Editing an antibody Fv against a DHHA1 domain-containing protein

Target, a DHHA1 domain-containing protein from Perciformes, possibly a single domain of it: MLMKTVNQLSAAAPCSHVMLLAPQMHSGKVLCACQVPKDSALLPASDWAVAVCRHFGGSGGGSALVAKGTGSTDDIPEALKWAEQFARQTTQR

Starting Fv, heavy and light variable domains: VH: EVQLVQSGAEVKKPGESLKISCKGSGYTFPYALIHWVRQAPGQRLEWMGSIYLANSSPAYNQKFKDRFVFSLDTSVSTAYLQISSLKAEDTAVYYCARQRAGKMDYWGQGTTVTVSS VL: DIQMTQSPSSVSASVGDRVTITCSASQGDDPGVNWYQQKPGKAPKLLIYHTDKLQSGVPSRFSGSGSGTDFTLTISSLQPEDFATYYCQYIDEGPVTFGGGTKLEIK

Computed backbone of the complex, before any changes:
């Protein structure tokens, strides 16, 4: 379900790096799904999911275009901010 | 170019310990993973786990959470696999592999470990 | 745990033949598979990543396809140097799972 949603959002905005974070019910963890533009050489999707999820004590992985992960945090606003700042810094000229 | 060079073959007795090194060159990507993969004689590839270069955090396959320790020394660009209390079933070739962008595109040459009485 | 079923476990073919190897995941949300070639005594070599992308330096006779849980590796015209064992790999957020391998033998 989360991966289906990120795919729909990426299709609507194909030049955007998209990440969704959702609480995993009854676990105190966050689910991560992301998709990036086809030619995003600076931030492959798997590298973004790994960076975010490993930062929050979890794990992540996937392909260069689409990835997922799990982070050990319940502070969703902090995770969103960190994920955005990482993407901005990594794709910034 | 990326290269991973592993330490040489080991012949050990049950109960001993060993530490395999995987020295990398040609990469400066703190956002990469080093995977450890084992292959017993005549068997399939078996994923043991990984270590994240940016913060040295390990992730283990549940099967390998005991007796196997991953570590990293960034000062010499080297990942380590330590195996304690060796058993005959640990006889295998152990590979390290670098993952970036969702692919394990560079592999070490393998370290053959033989555990025999 | 995701299980990868790879078939056939071995195949015997002649130079010039078209060879197809399949790999099925027990479940999955589609990051795809990677394909590796392993020759005796050597480390695995990446051939295909992200299901259908050819790794740099790999001959174009190798191709990959598939979606969902079912994936194929195809060698369009078998060459003598293609004698090897082939593995698929499903990369997930945590566990990495390899298929059981397909040993390709030349008749």
């Amino acid at each position: 379900m989360l991966m289906k949603t990120v795919n729909q959002l990426s299709a609507a905005a194909p030049c955007s790096h998209v990440m969704l974070l959702a609480p995993q019910m009854h676990s105190g963890k966050v689910l991560c799904a992301c998709q990036v533009p086809k030619d995003s050489a600076l931030l492959p999707a798997s590298d973004w999911a790994v960076a975010v999820c490993r930062h929050f004590g979890g794990s992540g992985g996937g392909s260069a275009l689409v990835a997922k992960g799990t982070g050990s945090t319940d502070d969703i606003p902090e995770a969103l901010k960190w994920a955005e700042q990482f993407a901005r810094q990594t794709t910034q000229r | 170019e990326v290269q991973l060079v592993q330490s040489g073959a080991e012949v050990k007795k049950p109960g001993e310990s060993l530490k395999i090194s995987c020295k990398g060159s040609g990469y400066t990507f703190p956002y990469a993973l080093i995977h450890w993969v084992r292959q017993a004689p005549g068997q399939r590839l078996e994923w043991m786990g990984s270590i994240y270069l940016a913060n040295s955090s390990p992730a283990y396959n549940q099967k390998f959470k005991d007796r196997f320790v991953f570590s990293l020394d960034t000062s010499v660009s080297t990942a380590y696999l330590q195996i304690s209390s060796l058993k005959a079933e640990d006889t295998a070739v152990y590979y390290c592999a670098r993952q970036r962008a969702g692919k394990m595109d560079y592999w070490g040459q393998g370290t053959t470990v033989t555990v025999s009485s | 745990d995701i299980q990868m079923t790879q078939s056939p476990s071995s195949v015997s073919a002649s130079v010039g033949d078209r060879v197809t190897i399949t790999c099925s995941a027990s479940q999955g949300d589609d990051p795809g598979v990677n394909w590796y070639q392993q020759k005796p005594g050597k480390a695995p070599k990446l051939l295909i990543y992200h299901t259908d992308k050819l790794q740099s330096g790999v001959p174009s006779r190798f191709s990959g396809s598939g979606s969902g849980t079912d994936f194929t590796l195809t060698i369009s015209s078998l060459q003598p140097e293609d004698f090897a064992t082939y593995y698929c790999q499903y990369i997930d957020e945590g566990p990495v799972t390899f298929g059981g391998g397909t040993k390709l033998e030349i008749k």

The site has a helical part and a stranded part. The heavy chain meets a target helix bearing S46, D47, V50, A51 and R54, with P44 and F86 nearby. The light chain meets the glycine-rich target strands S59 to G62 and V66 to G69, and the loop joining them. Numbering runs sequentially along each chain and follows no antibody scheme. All structures and outcomes here are computed, and none has been measured. Each step edits the running best, initially the starting Fv.

Step 1 makes heavy-chain G102K in CDR-H3, where the glycine backbone hydrogen-bonds to target S46. With this edit in place, the binder is predicted to underperform the running best. The variant has no reliable docked position. Glycine may be needed to let the loop approach this closely, leaving little room for lysine.

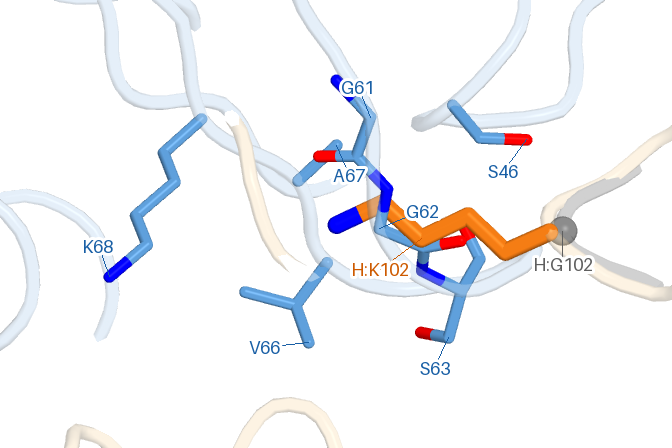
Heavy-chain G102K overlaid on the earlier pose near target S46 and G61 to S63, with the old side chain gray, the new one orange and target residues blue. Dashes in these pictures mark polar contacts in a single prediction; only those that persist from model to model count as bonds in the text.

Step 2 combines heavy-chain Y31I and R100G. Y31 in CDR-H1 rests against target F86, and R100 in CDR-H3 grazes target D47. Under these edits, the interface is expected to weaken. No dependable pose emerges. Losing an aromatic pairing or a positive charge near an aspartate could each be responsible, and the step cannot separate them.

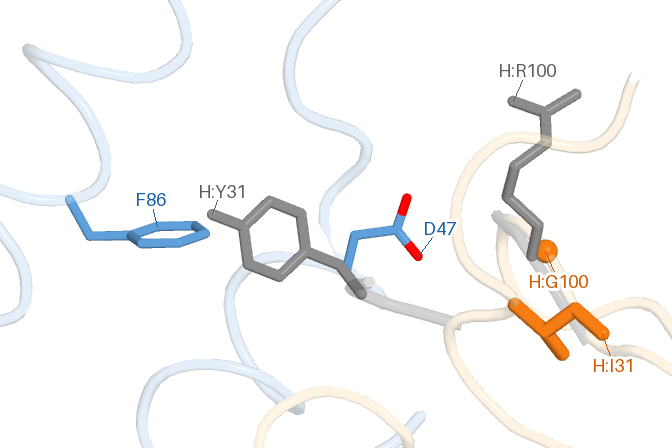
Heavy-chain Y31I and R100G overlaid on the earlier pose, with target F86 and D47.

Step 3 pairs heavy-chain L33Y with light-chain D92S. The leucine in CDR-H1 lies against target V50, and the aspartate in CDR-L3 forms a salt bridge with target K68. In the model, the pair seems to diminish affinity, and the binder's placement becomes uncertain. Tyrosine may crowd a snug aliphatic contact, and serine cannot form a salt bridge, so either could contribute.

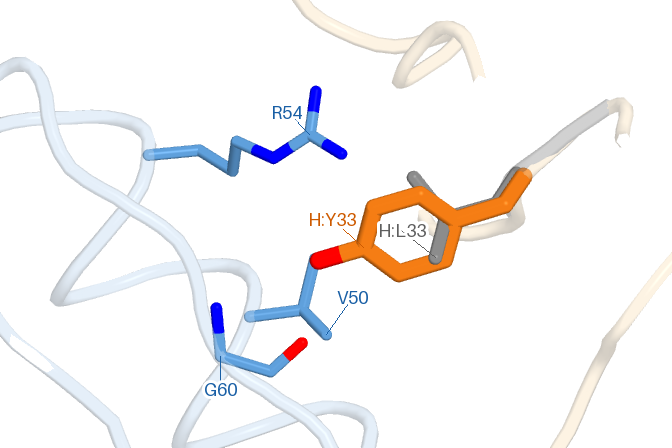
Heavy-chain L33Y overlaid on the earlier pose, with target V50, R54 and G60.

Step 4 makes heavy-chain Y52L in CDR-H2, where the tyrosine covers target V50, A51 and R54. Following this edit, predicted binding is reduced. The complex is too uncertain to assign new contacts. A flat ring can span small hydrophobic residues and the long side chain of an arginine, which the shorter, branched leucine probably cannot.

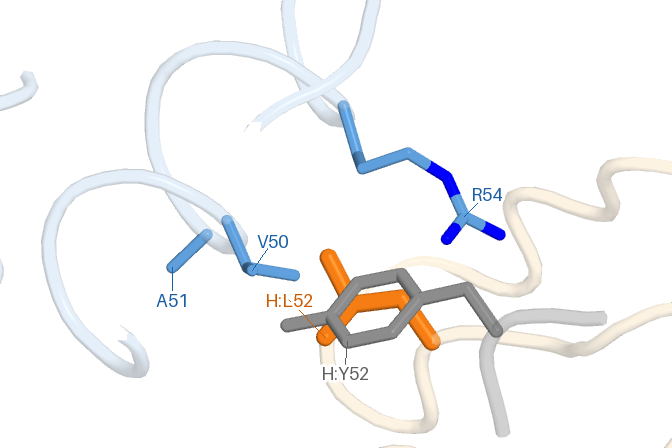
Heavy-chain Y52L with target V50, A51 and R54.

Step 5 combines heavy-chain R100Y and light-chain E93D. R100 sits at the edge of target D47. E93 in CDR-L3 lies along target G60, K68 and G69 and hydrogen-bonds to S59, G60, G69 and T70. Set against the running best, this substitution set is predicted to underperform. It yields no trustworthy pose, so the loss cannot be assigned to either the missing arginine or the shorter acid.

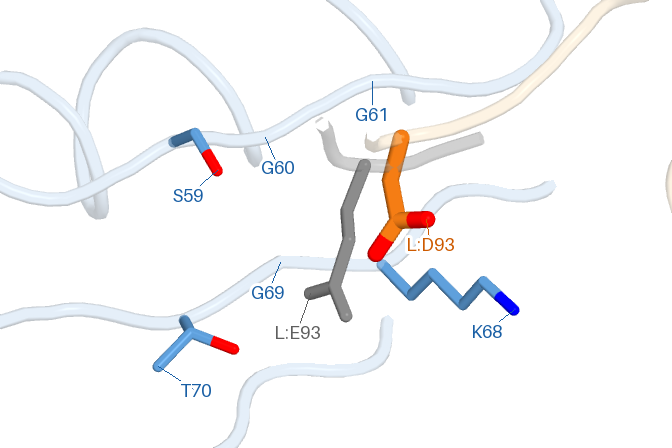
Light-chain E93D with target S59 to G61 and K68 to T70.

Step 6 combines heavy-chain Y31E, at the contact with target F86, and light-chain E93L, within the hydrogen-bond network on the target strands. With both in place, the binder is expected to fall short of the running best. The model cannot place it with confidence. A charge beside phenylalanine and a hydrocarbon among polar groups are both plausible mismatches.

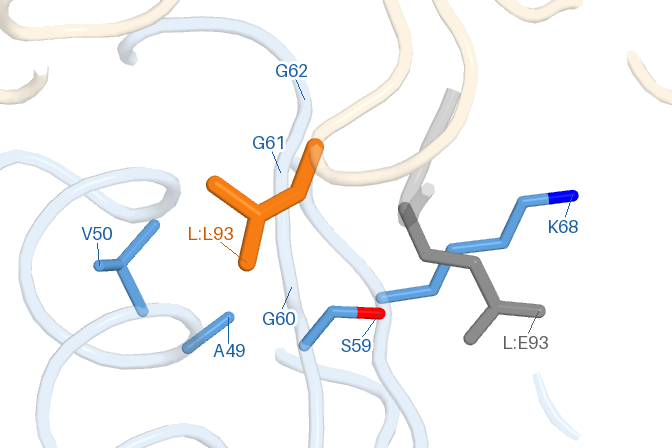
Light-chain E93L overlaid on the earlier pose, with target V50, S59 to G62 and K68.

Step 7 makes heavy-chain S57D in CDR-H2, whose backbone hydrogen-bonds to target R54. Under this edit, the modelled interface becomes weaker, and no settled pose is found. An aspartate near an arginine might look attractive, but the existing bond uses the backbone, and the contacts do not explain the loss.

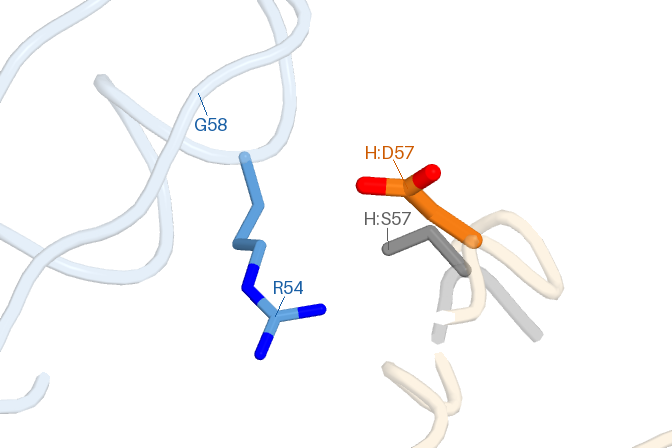
Heavy-chain S57D with target R54 and G58.

Step 8 makes light-chain D29E in CDR-L1, a residue that only brushes target K68. The edit seems to leave predicted affinity about intact. The glutamate forms no persistent contact, suggesting that a longer acid gains nothing at this peripheral position. The starting Fv remains the running best.

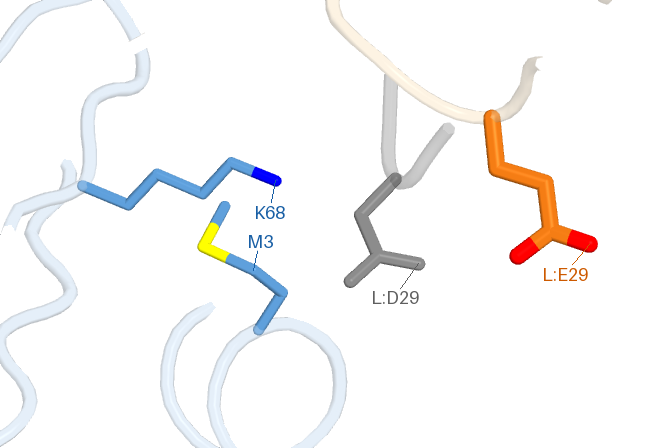
Light-chain D29E with target M3 and K68.

Step 9 combines light-chain P31F and E93D. The proline in CDR-L1 has only a marginal contact with target S63, while E93 holds its network along the target strands. Following these edits, predicted binding is greatly enhanced, and both are carried forward. F31 nestles against target M3, G62, V66, A67 and K68. D93 makes backbone-to-backbone hydrogen bonds with target G60 and G61 and still lies against K68, while light-chain D92 gains a backbone bond to target G62.

The ring plausibly covers a largely nonpolar patch that proline left open, helped by the absence of a side chain on target G62. Neither edit is tested alone, however. E93D also appeared in the weaker variant of step 5, so its value may depend on the accompanying edit.

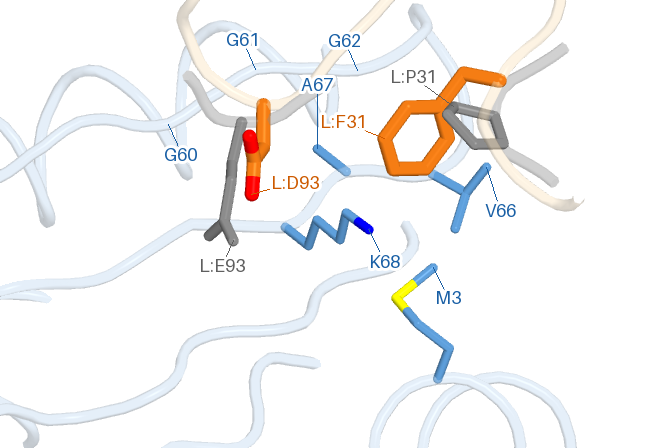
Light-chain P31F and E93D with target M3, G60 to G62 and V66 to K68.

Step 10 makes heavy-chain S50G in CDR-H2, where the serine hydrogen-bonds to target R54. Compared with the new running best, this substitution is predicted to underperform. Glycine makes no lasting contact, and heavy-chain Y52 loses target A51. Light-chain D92 and D93 give up backbone bonds to target G62 and G60, although D93 gains other contacts along S59 to G61. The hydroxyl may help position R54 and the surrounding interface.

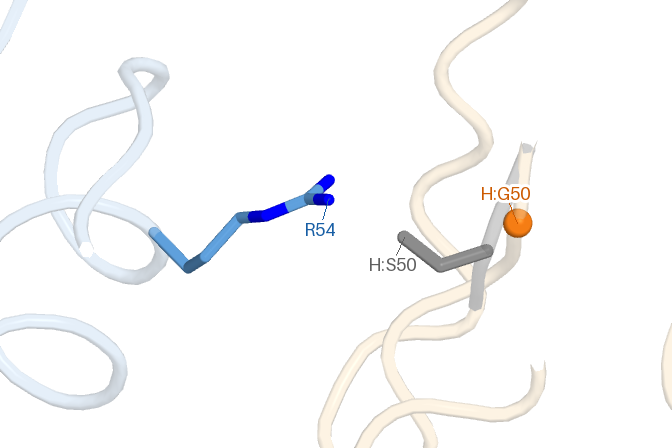
Heavy-chain S50G with target R54.

Step 11 makes heavy-chain Y52E, replacing the ring that lies over target V50, A51 and R54. With this edit in place, the binder is predicted to fall far below the running best. No credible pose remains. Since leucine also fell short here, the position appears to need a broad aromatic surface, which neither hydrophobicity alone nor a charge complementary to R54 replaces.

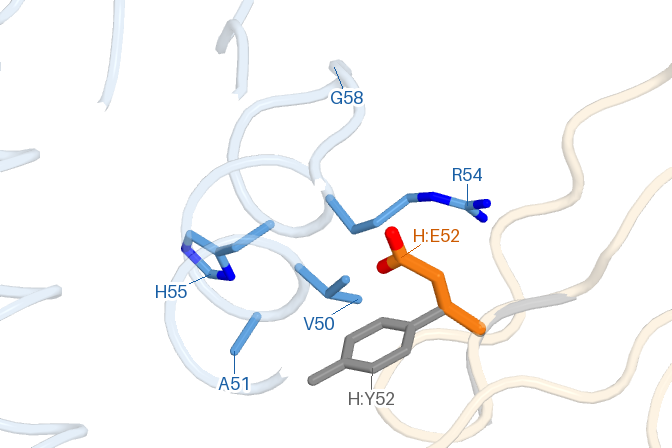
Heavy-chain Y52E overlaid on the earlier pose, with target V50, A51, R54 and H55.

Step 12 makes heavy-chain A101F in CDR-H3. The alanine touches target P44, and its backbone hydrogen-bonds to target D47. Under this edit, the interface is expected to become weaker. Phenylalanine keeps both interactions and adds no new partner. The contacts do not account for the decline, though extra bulk may strain a closely fitted loop.

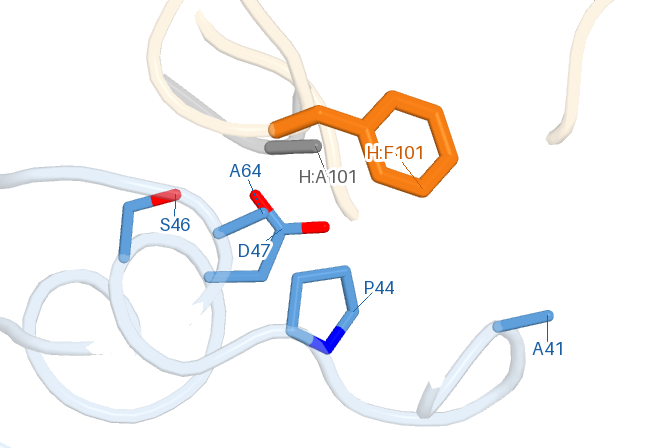
Heavy-chain A101F with target P44, S46, D47 and A64.

Step 13 combines heavy-chain N55Y and A101K. N55 in CDR-H2 hydrogen-bonds to the backbone of target R54, and A101 contacts target P44 and D47. The pair seems to diminish computed affinity sharply, leaving no reliable pose. A second large residue at position 101 is consistent with limited space, but loss of the asparagine's bond could matter as much.

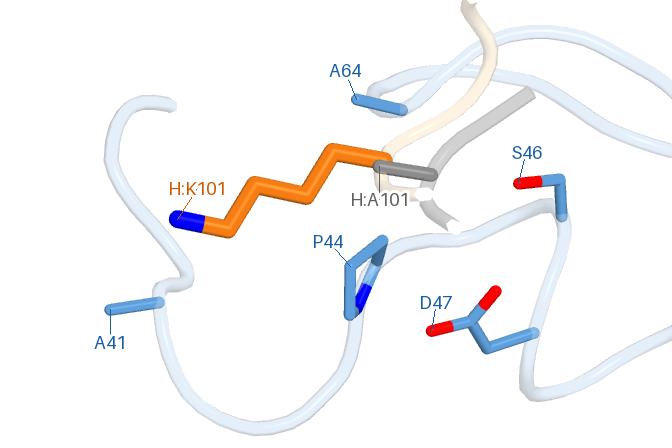
Heavy-chain A101K with target P44, S46, D47 and A64.

Step 14 combines light-chain F31D and D92Y. F31 occupies the patch around target M3 and V66, and D92 bonds backbone to backbone with target G62. Following these edits, modelled binding is reduced. D31 forms a salt bridge with target K68, Y92 leans on target G62 and S63, and heavy-chain R100 settles against target D47. However, light-chain I91 loses target G62, and light-chain D93 loses its backbone bond to target G60. The new contacts apparently do not repay the lost ring packing and backbone pairing, though the two edits' shares are unknown.

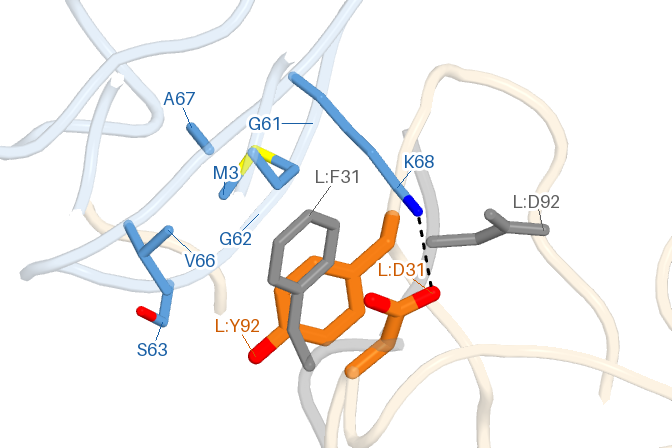
Light-chain F31D and D92Y with target M3, G61 to S63 and V66 to K68.

Step 15 combines heavy-chain S50Y and S57H, replacing two serines that hydrogen-bond to target R54. Against the running best, this set is predicted to underperform. H57 keeps the backbone bond, while Y50 presses against R54 without the serine's hydrogen bond. Light-chain D92 and D93 rearrange as in step 10. Together with the earlier edits at these positions, this suggests that small polar side chains suit the space around R54.

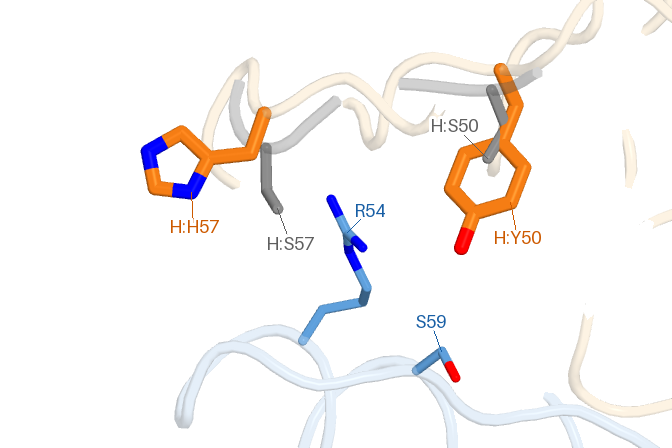
Heavy-chain S50Y and S57H with target R54 and S59.

Step 16 makes heavy-chain A59P in CDR-H2, where alanine is only just in contact with target R54. With proline in place, the binder is expected to underperform the running best by a wide margin. Its docking becomes uncertain. So slight a contact hardly explains this; more likely, proline's constrained backbone and missing amide hydrogen disturb the segment that supports CDR-H2.

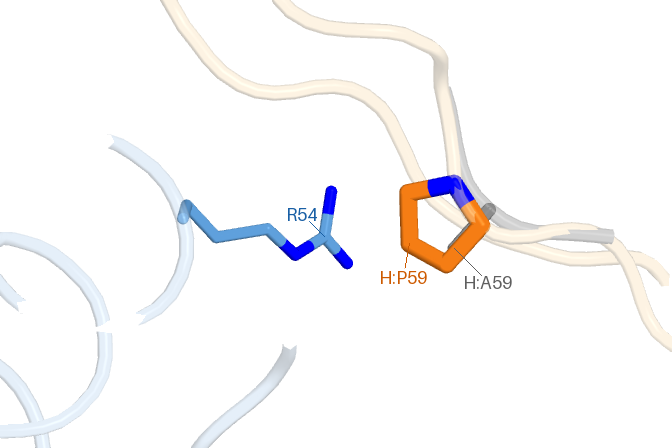
Heavy-chain A59P overlaid on the earlier pose, with target R54.

Step 17 makes light-chain H50E in CDR-L2, where histidine rests on target S63. Under this edit, the predicted interface becomes much stronger, and the variant becomes the running best. E50 retains the S63 contact and adds a hydrogen bond to the backbone of target A64. Light-chain D93 gains a backbone bond to target S59 and packing against G60 and G61, while light-chain D92 loses its bond to target G62. Similar shifts accompanied weaker variants, so the likelier source of the gain is the carboxylate accepting a hydrogen bond from the target loop.

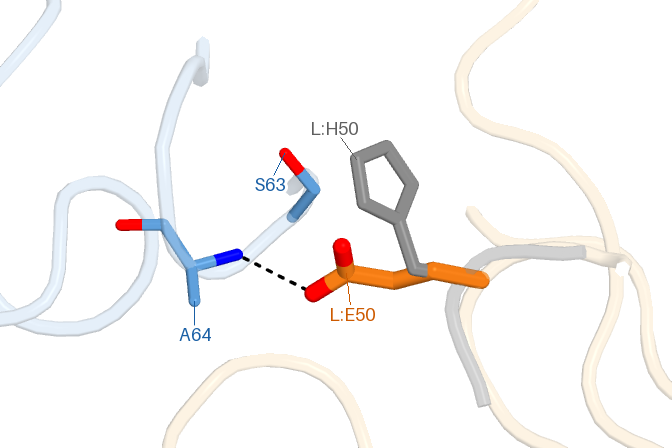
Light-chain H50E with target S63 and A64.

Step 18 makes heavy-chain F29S in CDR-H1, at a position with no consistent target contact. The edit seems to leave modelled affinity roughly unchanged and is not kept. Serine also stays clear of the target. Light-chain D92 and D93 switch back to backbone bonds with target G62 and G61, suggesting that CDR-L3 has alternative arrangements of similar merit.

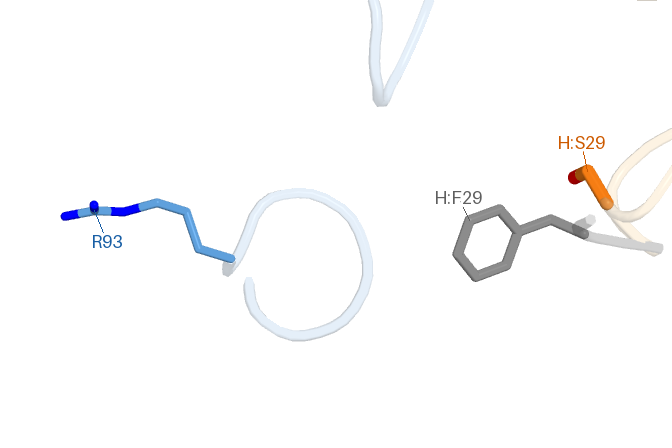
Heavy-chain F29S with target R93.

The best design overall is that of step 17, carrying light-chain P31F, H50E and E93D with an unchanged heavy chain. It has a confidently modelled interface and is predicted to bind far better than the starting Fv.

Final design: VH: EVQLVQSGAEVKKPGESLKISCKGSGYTFPYALIHWVRQAPGQRLEWMGSIYLANSSPAYNQKFKDRFVFSLDTSVSTAYLQISSLKAEDTAVYYCARQRAGKMDYWGQGTTVTVSS VL: DIQMTQSPSSVSASVGDRVTITCSASQGDDFGVNWYQQKPGKAPKLLIYETDKLQSGVPSRFSGSGSGTDFTLTISSLQPEDFATYYCQYIDDGPVTFGGGTKLEIK

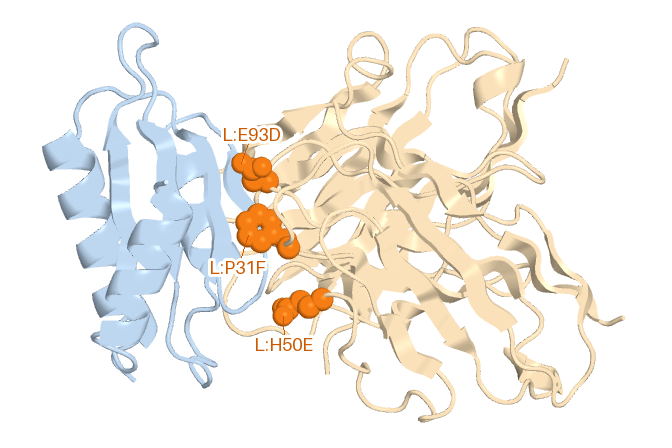
The whole final complex, with the target pale blue, the binder pale orange and side chains that differ from the start as orange spheres.

On the target's helical surface, the predictions favor the original heavy-chain residues. Aromatic Y52 covers target V50, A51 and R54, and small A101 and G102 bring the CDR-H3 backbone to target D47 and S46. Heavy-chain N55 and S57 hydrogen-bond to target R54, and serine is also preferred at heavy-chain position 50, although its bond is not among the final model's contacts. Heavy-chain Y31 and L33 meet target F86 and V50, and R100 forms a salt bridge with target D47 in the final model, but these residues were changed only in pairs.

On the strands and their loop, the predictions favor a light chain with glutamate at position 50, reaching the backbone of target A64. They also favor phenylalanine at position 31, over the patch around target M3, V66 and A67, together with aspartate at position 93, along target S59 to G61 and K68. They disfavor bulky residues at heavy-chain positions 101 and 102, loss of the ring at heavy-chain 52, and proline at heavy-chain 59. Adding an acid merely because target R54 or K68 is nearby brings no predicted gain in these variants.